Scientist: The target is the ferredoxin subunit of a bacterial methanesulfonate monooxygenase: MSWTYLCDAADVAPNSLKLVDANDIRVVVANYGSGFRAIPPICPHMEEPLDESGVIANCVLTCTKHLWAWNLISLELLGETEKPLKTYELKEEDGKLLAFIAEELTYDFEEEDDMDDDFFSKS

The starting design is an antibody Fv, numbered sequentially along each chain: VH: QVQLVQSGAEVKKPGASVKVSCKASGYTFTKHFMHWVRQAPGQGLEWMGYIRPSDGLTKYNEKFKGKATMTSDTSASTAYMELSSLRSDDTAVYYCARRSRDDAYWDYWGQGTTVTVSS VL: DIVMTQSPSTLSASVGDRVTITCKASQSVYRVLAWYQQKPGKAPKLLISDASSLMSGVPSRFSGSGSGTEFTLTISSLQPDDFATYFCQQLLGIQRTFGQGTKLEIK

Structure prediction before any mutation:
């Protein structure tokens, strides 16, 4: 329940995402060029791993599975996005990125999410 | 079967307005964003904006802010787009297109509505 | 905005030919790209999503490839029904921009 080391800032190239293990909690570090975010490793929409499906351009994180997107400066929901991105408080000290991790941030995924109307349109 | 059926062709004078409809059937209207696309004669396709029918949230291409107003009527499963202060360069075919929930691509399109603005 | 540039603008080919249409993005769109077919007087029809995923009911002679900034649509054996204009569209940017189109004419 304190500031936890994630990685060196230099280990995350601009416009890239890095999955790190911070005391047995998985965190994704996003470098959007002018700053960093520490976020849960999966997309709020569905359990998509953001280090695989996430892309960053123009300070916007997009999960490419369903195109949910967030501005990484303001955390504004963009496009067809319906849920906010959760973040860990982040600081940089002496080239090291640290996050305040009180508990692992997770998302609740509703079982009633309705795929039934659309499933046959793509076959 | 998913269908998007748009209202018929319109001929308007400059300064008038027009409201194009897009009636959806074969799916749950409120679960899918509806996009609007313009195609001027002999030209490519331009995204104009979208509406989320469940609550009426809209987003416009900056080019069309103040020109287009998108609404929907969930009881009629119908999306609308109104164009105001029409000019001759608003002459185009206007399409509605549905966003798929599975992958966010636009899998079904309306047949298009031709709007002609001439004096 | 992400600019999508298609080449060629017009393509003439014979039935049975292998045809390739190229789409270039002004910045990486990763795999977030669609291909559409549009016949005269008709709405665009989605052929391919996610750069290479063929939509249901689209003939297997159509295929898509590429990622990043360069993408191709290929028709392995051109049929008379394939006479149309083809558009790419990127969906990564908030502006969903289209290429200018490639008109495929059958000789």
């Amino acid at each position: 329940m304190s500031w936890t080391y994630l990685c060196d800032a230099a280990d995350v190239a601009p416009n890239s995402l890095k999955l790190v293990d911070a005391n047995d909690i998985r965190v994704v570090v996003a470098n959007y060029g002018s700053g960093f975010r520490a976020i849960p490793p999966i997309c709020p929409h569905m359990e998509e791993p953001l280090d695989e499906s996430g892309v960053i351009a123009n300070c916007v994180l997009t999960c490419t599975k369903h195109l949910w997107a967030w501005n990484l400066i303001s955390l504004e929901l963009l496009g067809e996005t319906e849920k906010p991105l959760k973040t860990y408080e982040l600081k940089e000290e002496d080239g090291k990125l640290l996050a305040f991790i009180a508990e692992e941030l997770t998302y609740d995924f509703e079982e009633e999410d309705d795929m039934d109307d659309d499933f046959f349109s793509k076959s | 079967q998913v269908q998007l059926v748009q209202s018929g062709a319109e001929v308007k004078k400059p300064g008038a307005s027009v409201k194009v409809s897009c009636k959806a059937s074969g799916y749950t209207f409120t679960k899918h964003f509806m996009h609007w696309v313009r195609q001027a004669p002999g030209q490519g396709l331009e995204w104009m904006g979208y509406i989320r029918p469940s609550d009426g949230l809209t987003k416009y291409n900056e080019k069309f802010k103040g020109k287009a107003t998108m609404t929907s009527d969930t009881s009629a499963s119908t999306a609308y787009m109104e164009l105001s202060s029409l000019r001759s360069d608003d002459t185009a075919v206007y399409y509605c297109a549905r966003r798929s929930r599975d992958d966010a691509y636009w899998d079904y399109w309306g047949q298009g509505t031709t709007v002609t603005v001439s004096s | 905005d992400i600019v999508m540039t298609q080449s060629p603008s017009t393509l003439s080919a014979s039935v049975g030919d292998r045809v390739t249409i190229t789409c270039k993005a002004s910045q990486s769109v990763y795999r977030v790209l669609a291909w559409y077919q549009q016949k005269p007087g008709k709405a665009p029809k989605l052929l391919i999503s996610d750069a290479s995923s063929l939509m249901s009911g689209v003939p297997s002679r159509f295929s898509g490839s590429g990622s990043g900034t360069e993408f191709t649509l290929t028709i392995s054996s051109l049929q008379p029904d394939d006479f149309a204009t083809y558009f790419c569209q990127q969906l990564l940017g908030i502006q969903r921009t289209f290429g200018q189109g490639t008109k495929l004419e059958i000789k």

How does it sit?

Colleague: Every structure and binding effect here is computed rather than measured. Heavy-chain Phe33, His35 and Arg99 and light-chain Arg96 gather around target Glu80, both arginines forming salt bridges. Heavy-chain Ala104 and light-chain Val32 and Leu91 rest against target Leu67, while light-chain Tyr30 and Leu92 cover target Val55 and Thr62.

Scientist: Would heavy-chain R99H with light-chain R96K make the binder better?

Colleague: Probably not; it looks worse in the prediction. Both arginines pair with target Glu80, and heavy-chain Arg99 also hydrogen-bonds to the backbone of target His66. The candidate has no reliable pose, but mostly neutral histidine and shorter lysine plausibly hold the carboxylate less well.

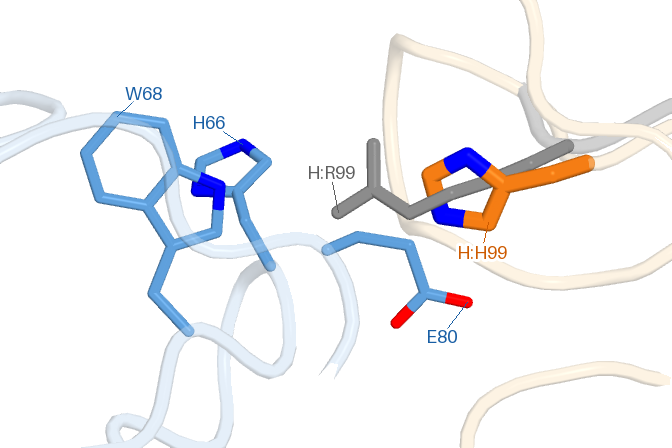
Heavy-chain R99H near target His66, Trp68 and Glu80, with the old side chain gray, the new one orange and target residues blue. In every panel, a dashed line is a polar contact in that particular model; only those that persist from model to model count as bonds in the text.

Scientist: Would heavy-chain R99K with Y108T bind weaker than the working design, or stronger?

Colleague: Much weaker, the prediction says. Lysine keeps the charge facing target Glu80 but lacks arginine's broad hydrogen-bonding group, and threonine replaces a ring that grazes target Ser121. With the new placement uncertain, either edit could be responsible.

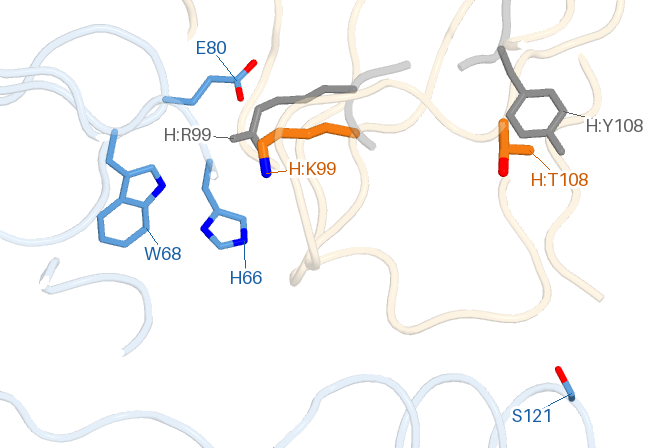
Heavy-chain R99K and Y108T with target His66, Trp68, Glu80 and Ser121.

Scientist: Is the heavy-chain D102I candidate worse at binding?

Colleague: No, it is predicted to be comparable, and it isn't kept. Its backbone hydrogen bond to target His66 survives, suggesting the side chain matters little. A like-charge approach to target Asp118 disappears and heavy-chain Arg52 gains a salt bridge to target Glu82, without evident benefit.

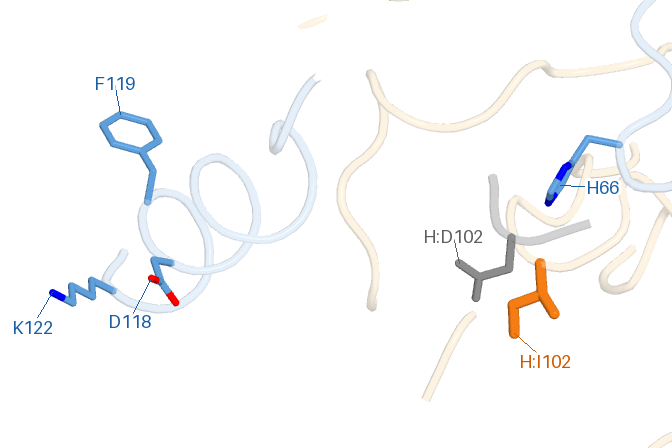
Heavy-chain D102I with target His66, Asp118, Phe119 and Lys122.

Scientist: What verdict would you give light-chain L92S?

Colleague: Unfavourable; predicted binding drops sharply. Leucine lies against target Thr62, on a strand. Small, polar serine probably cannot cover that surface, though there is no dependable pose to confirm it.

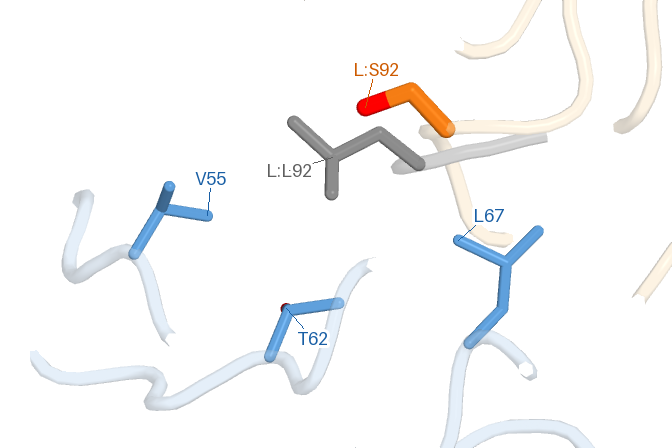
Light-chain L92S with target Val55, Thr62 and Leu67.

Scientist: Is binding worse or better with light-chain L92I?

Colleague: Worse, as modelled, though less so than with serine, and again the pose is uncertain. Isoleucine is similarly hydrophobic but branches nearer the backbone, so the fit against target Thr62 seems to depend on shape too.

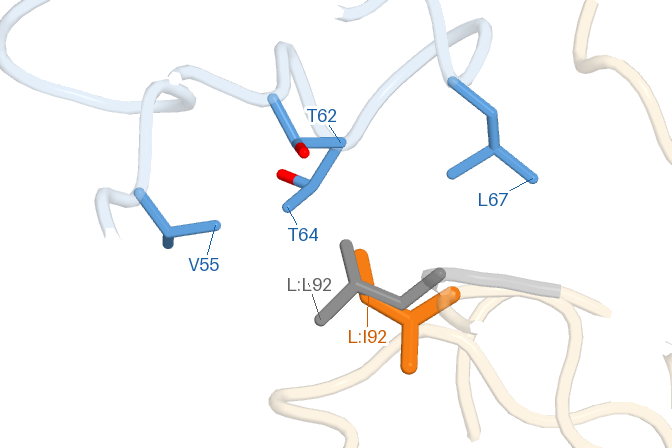
Light-chain L92I with target Val55, Thr62, Thr64 and Leu67.

Scientist: Would heavy-chain T28V make the binder better?

Colleague: Probably not; predicted binding looks unchanged, so threonine stays. Neither residue makes lasting contact from this CDR-H1 position, which may be why exchanging a hydroxyl for a methyl matters little.

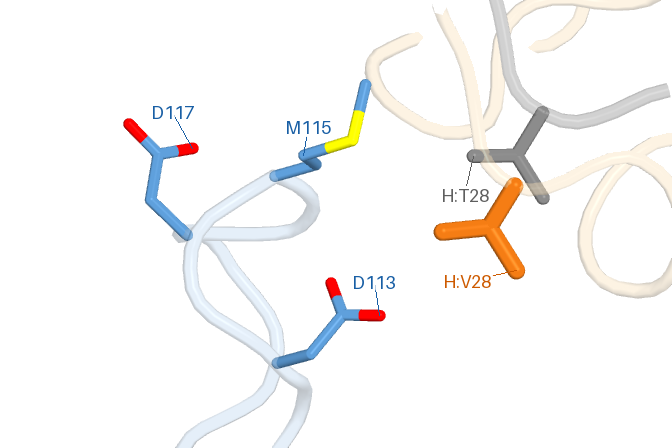
Heavy-chain T28V with target Asp113, Met115 and Asp117.

Scientist: Would heavy-chain R101E with light-chain I94Y bind weaker or stronger?

Colleague: Far weaker, by prediction. The arginine brushes target His66, Asp113 and Asp114, so glutamate may be repelled by those acids. Tyrosine could also be too bulky where isoleucine meets target Leu78. No trustworthy pose emerges to separate these possibilities.

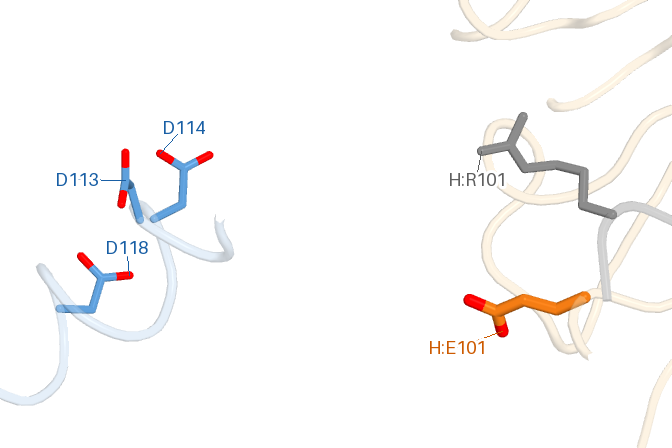
Heavy-chain R101E with target Asp113, Asp114 and Asp118.

Scientist: Is the candidate with heavy-chain H32Y and D107A worse at binding?

Colleague: No, it's predicted to be better, and becomes the working design. Neither old residue holds the target steadily, nor does the alanine, and the tyrosine only grazes target Asp114. The pose shifts, and heavy-chain Arg99 loses its hold on target Glu80 and its hydrogen bond to target His66. These contacts don't explain the gain.

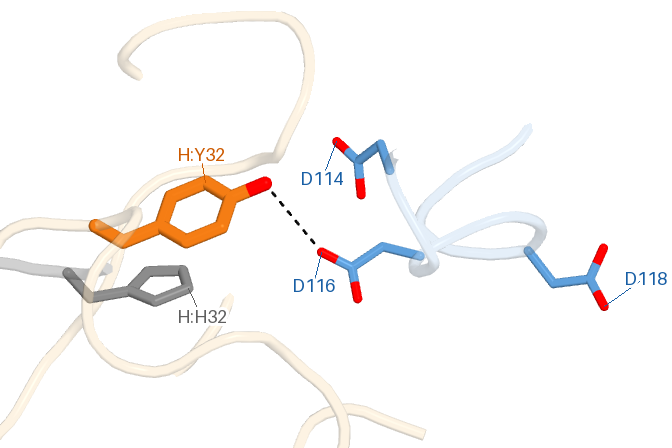
Heavy-chain H32Y with target Asp114, Asp116 and Asp118.

Scientist: What is your verdict on heavy-chain R52Q with light-chain L91K?

Colleague: Unfavourable; computed binding falls steeply, with no settled pose. In the working design, the arginine forms a salt bridge with target Glu82 and the leucine touches target Leu67. Glutamine removes that pairing's positive charge, while lysine brings charge to a hydrophobic contact, which is probably costly.

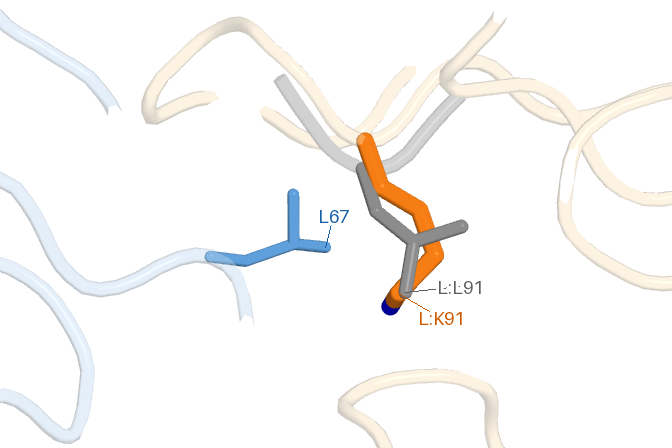
Light-chain L91K with target Leu67.

Scientist: Is binding worse or better with heavy-chain F33P and R52Q?

Colleague: Worse, in the prediction. Phenylalanine lies against target Glu80 and Glu82, whereas proline reaches only Glu80. Glutamine reduces the Glu82 salt bridge to a hydrogen bond. New links from heavy-chain Lys31 to target Asp116 and heavy-chain Tyr50 to the target Glu80 backbone apparently don't compensate.

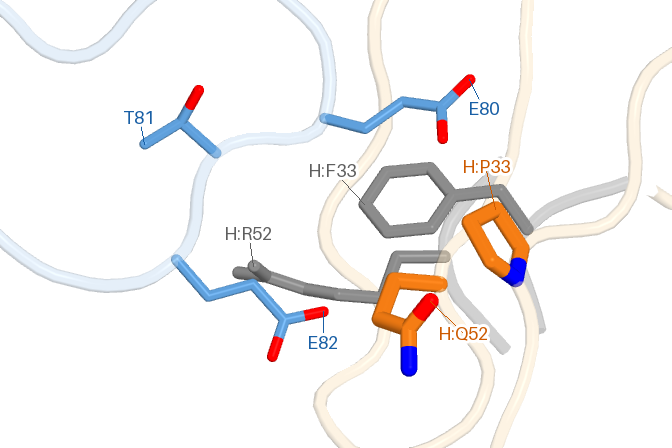
Heavy-chain F33P and R52Q with target Glu80, Thr81 and Glu82.

Scientist: Would heavy-chain R52Y with A104S improve the binder?

Colleague: Probably not; it is predicted to be far worse. Tyrosine cannot form the salt bridge to target Glu82, and serine adds a hydroxyl where alanine nestles against target His66 and Leu67. Either might hurt, but the candidate cannot be placed reliably.

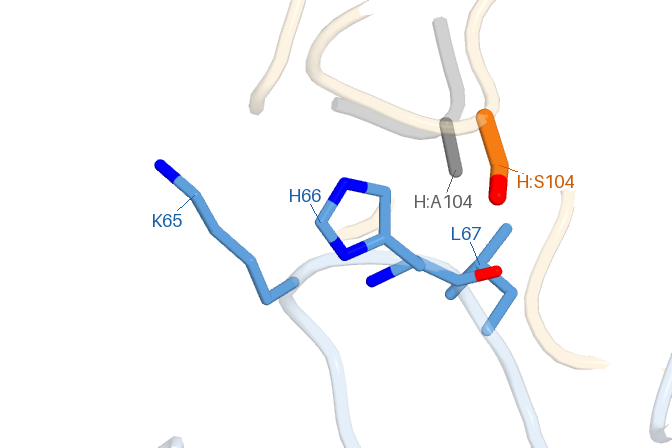
Heavy-chain A104S with target Lys65, His66 and Leu67.

Scientist: Would heavy-chain F33R with D103Y bind weaker or stronger?

Colleague: Much weaker is the expectation. Arginine might seem suited to target Glu80 and Glu82, but could crowd heavy-chain Arg52, already paired there. Tyrosine adds bulk where aspartate skims target Lys65 and His66. Without a clear pose, both explanations are tentative.

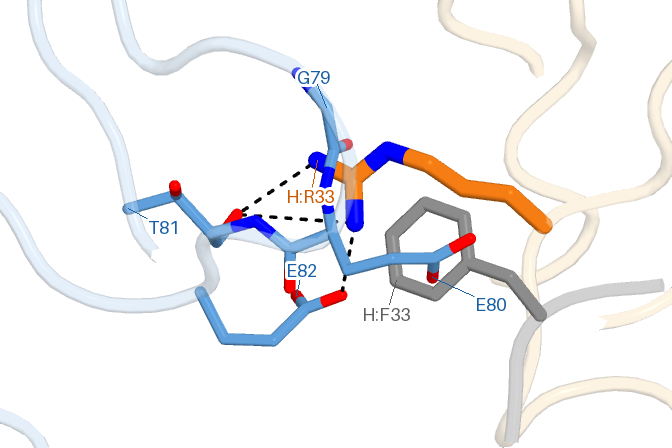
Heavy-chain F33R with target Gly79, Glu80, Thr81 and Glu82.

Scientist: Is heavy-chain R52K with R99E worse than the working design?

Colleague: Yes, it's modelled as worse. Lysine preserves the salt bridge to target Glu82. Glutamate replaces an arginine now only brushing target His45 and His66, and puts negative charge near target Glu80, so repulsion is a plausible cause. Heavy-chain Tyr50 and light-chain Ile94 also lose their packing against target Gly79 and Leu78, respectively.

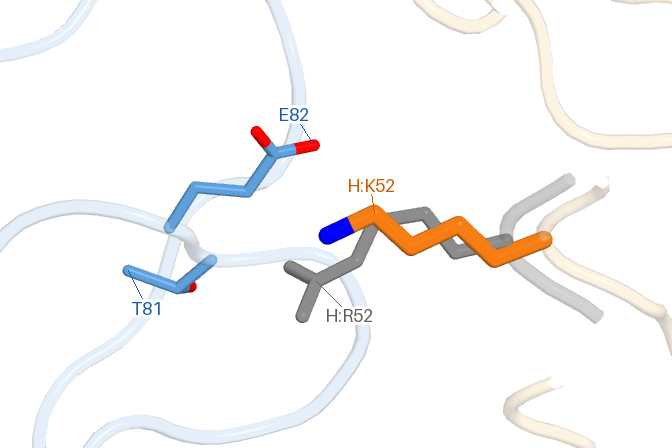
Heavy-chain R52K with target Thr81 and Glu82.

Scientist: What verdict would you give heavy-chain F33G?

Colleague: Favourable; predicted binding goes up, and the edit joins the working design. Glycine gives up the ring's contacts with target Glu80 and Glu82, but heavy-chain Arg52 gains a hydrogen bond to the target Thr81 backbone, and heavy-chain Asp103 pairs with target Lys122. Removing the ring may let polar neighbours settle against this acidic loop.

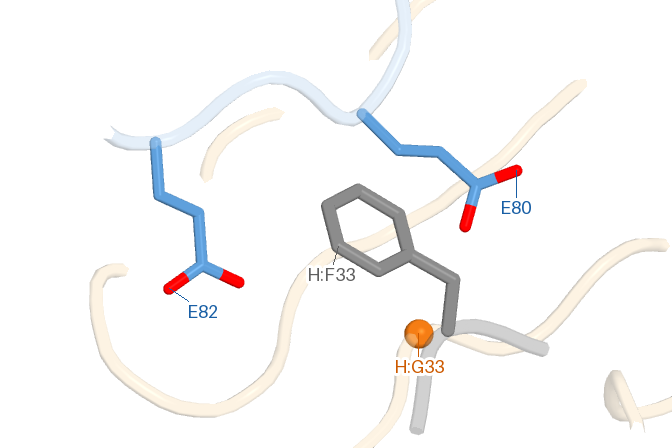
Heavy-chain F33G with target Glu80 and Glu82.

Scientist: Is binding worse or better with heavy-chain S100G and light-chain M55R?

Colleague: Neither; it is computed as about the same, and the pair is set aside. Neither serine nor glycine engages the target steadily, and arginine loses methionine's faint contact with target Lys122 and Ser123. A salt bridge gained between heavy-chain Lys31 and target Asp116 may offset the one lost between heavy-chain Asp103 and target Lys122.

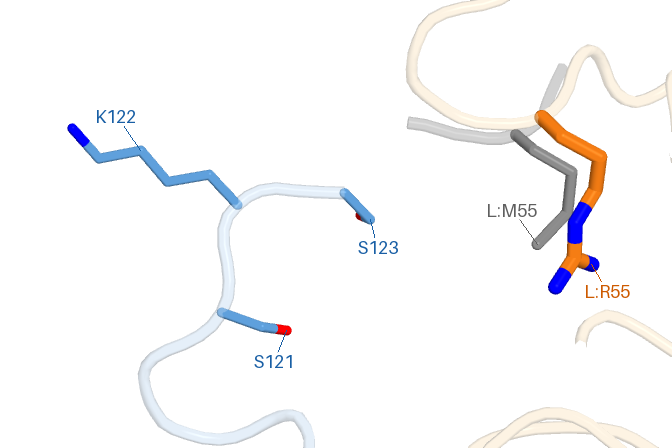
Light-chain M55R with target Ser121, Lys122 and Ser123.

Scientist: Would heavy-chain H35Y with light-chain Y30F make the binder better?

Colleague: Probably, yes; predicted binding improves, and both are carried forward. The new tyrosine keeps histidine's hydrogen bond to target Glu80 and also leans against that residue. Phenylalanine loses a hydrogen bond to the target Ile56 backbone but covers target Ala57 as well as Val55. Added packing at either site may outweigh the losses, which include heavy-chain Arg52's bond to target Thr81 and light-chain Ile94's contact with target Leu78.

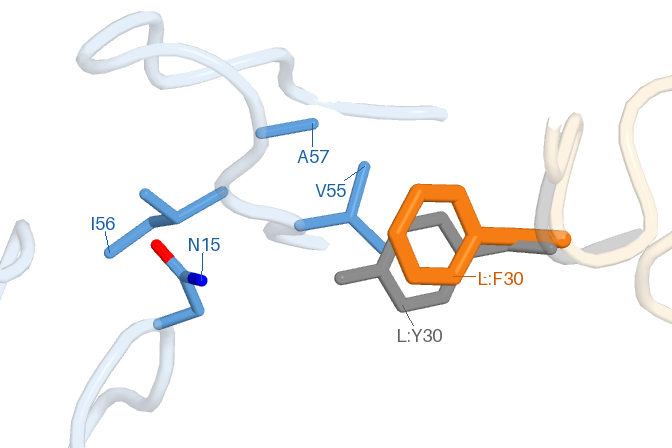
Light-chain Y30F with target Asn15, Val55, Ile56 and Ala57.

Scientist: Would heavy-chain Y35H with light-chain L92F bind weaker or stronger?

Colleague: Weaker, most likely, going by the prediction. Histidine retains the hydrogen bond to target Glu80 but loses the packing. Phenylalanine reaches target Val55 as well as Thr62, and heavy-chain Thr28 gains a hydrogen bond to target Asp113. The lost packing may matter more, or the larger ring may fit awkwardly.

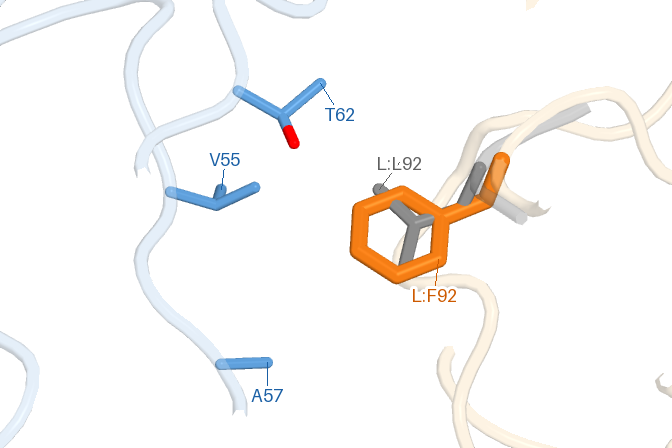
Light-chain L92F with target Val55, Ala57 and Thr62.

Scientist: Which candidate ranks best overall?

Colleague: The one carrying heavy-chain H32Y, F33G, H35Y and D107A with light-chain Y30F. It has a confidently modelled interface and is predicted to bind far better than the start: VH: QVQLVQSGAEVKKPGASVKVSCKASGYTFTKYGMYWVRQAPGQGLEWMGYIRPSDGLTKYNEKFKGKATMTSDTSASTAYMELSSLRSDDTAVYYCARRSRDDAYWAYWGQGTTVTVSS VL: DIVMTQSPSTLSASVGDRVTITCKASQSVFRVLAWYQQKPGKAPKLLISDASSLMSGVPSRFSGSGSGTEFTLTISSLQPDDFATYFCQQLLGIQRTFGQGTKLEIK

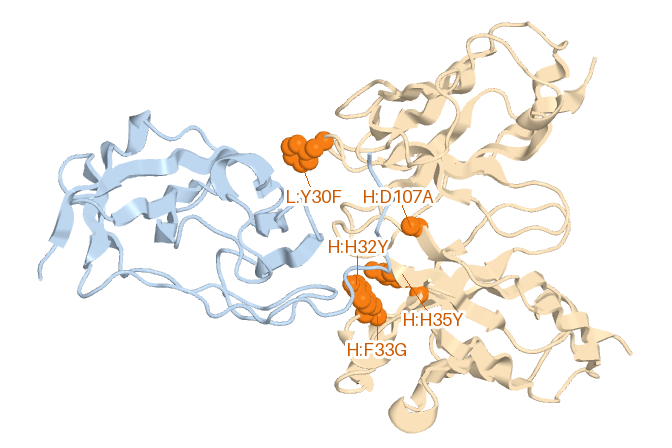
The whole final complex, with the target pale blue, the binder pale orange and side chains that differ from the start as orange spheres.

Scientist: What does this target want from a binder?

Colleague: At the target's acidic loop, the predictions favour positive charges and hydrogen-bond donors with room to settle. Light-chain Arg96 and heavy-chain Tyr35 hold target Glu80, with heavy-chain Tyr50 alongside, and heavy-chain Arg52 pairs with target Glu82. Glycine is preferred to phenylalanine at heavy-chain position 33, the only retained edit assessed alone.

Over the target's strands, they favour well-fitted nonpolar side chains: light-chain Phe30 on Val55 and Ala57, light-chain Leu92 on Thr62, and light-chain Val32 and Leu91 with heavy-chain Ala104 around Leu67. Along the target's acidic tail, heavy-chain Lys31 meets Asp113, and heavy-chain Arg101 and Tyr108 meet Asp118.

The clearest thing to avoid is exchanging light-chain Leu92 for a small polar or differently branched residue. Paired edits also argue, less directly, against acids at heavy-chain positions 99 and 101, losing the positive charge at heavy-chain position 52, and placing polar or charged groups against target Leu67.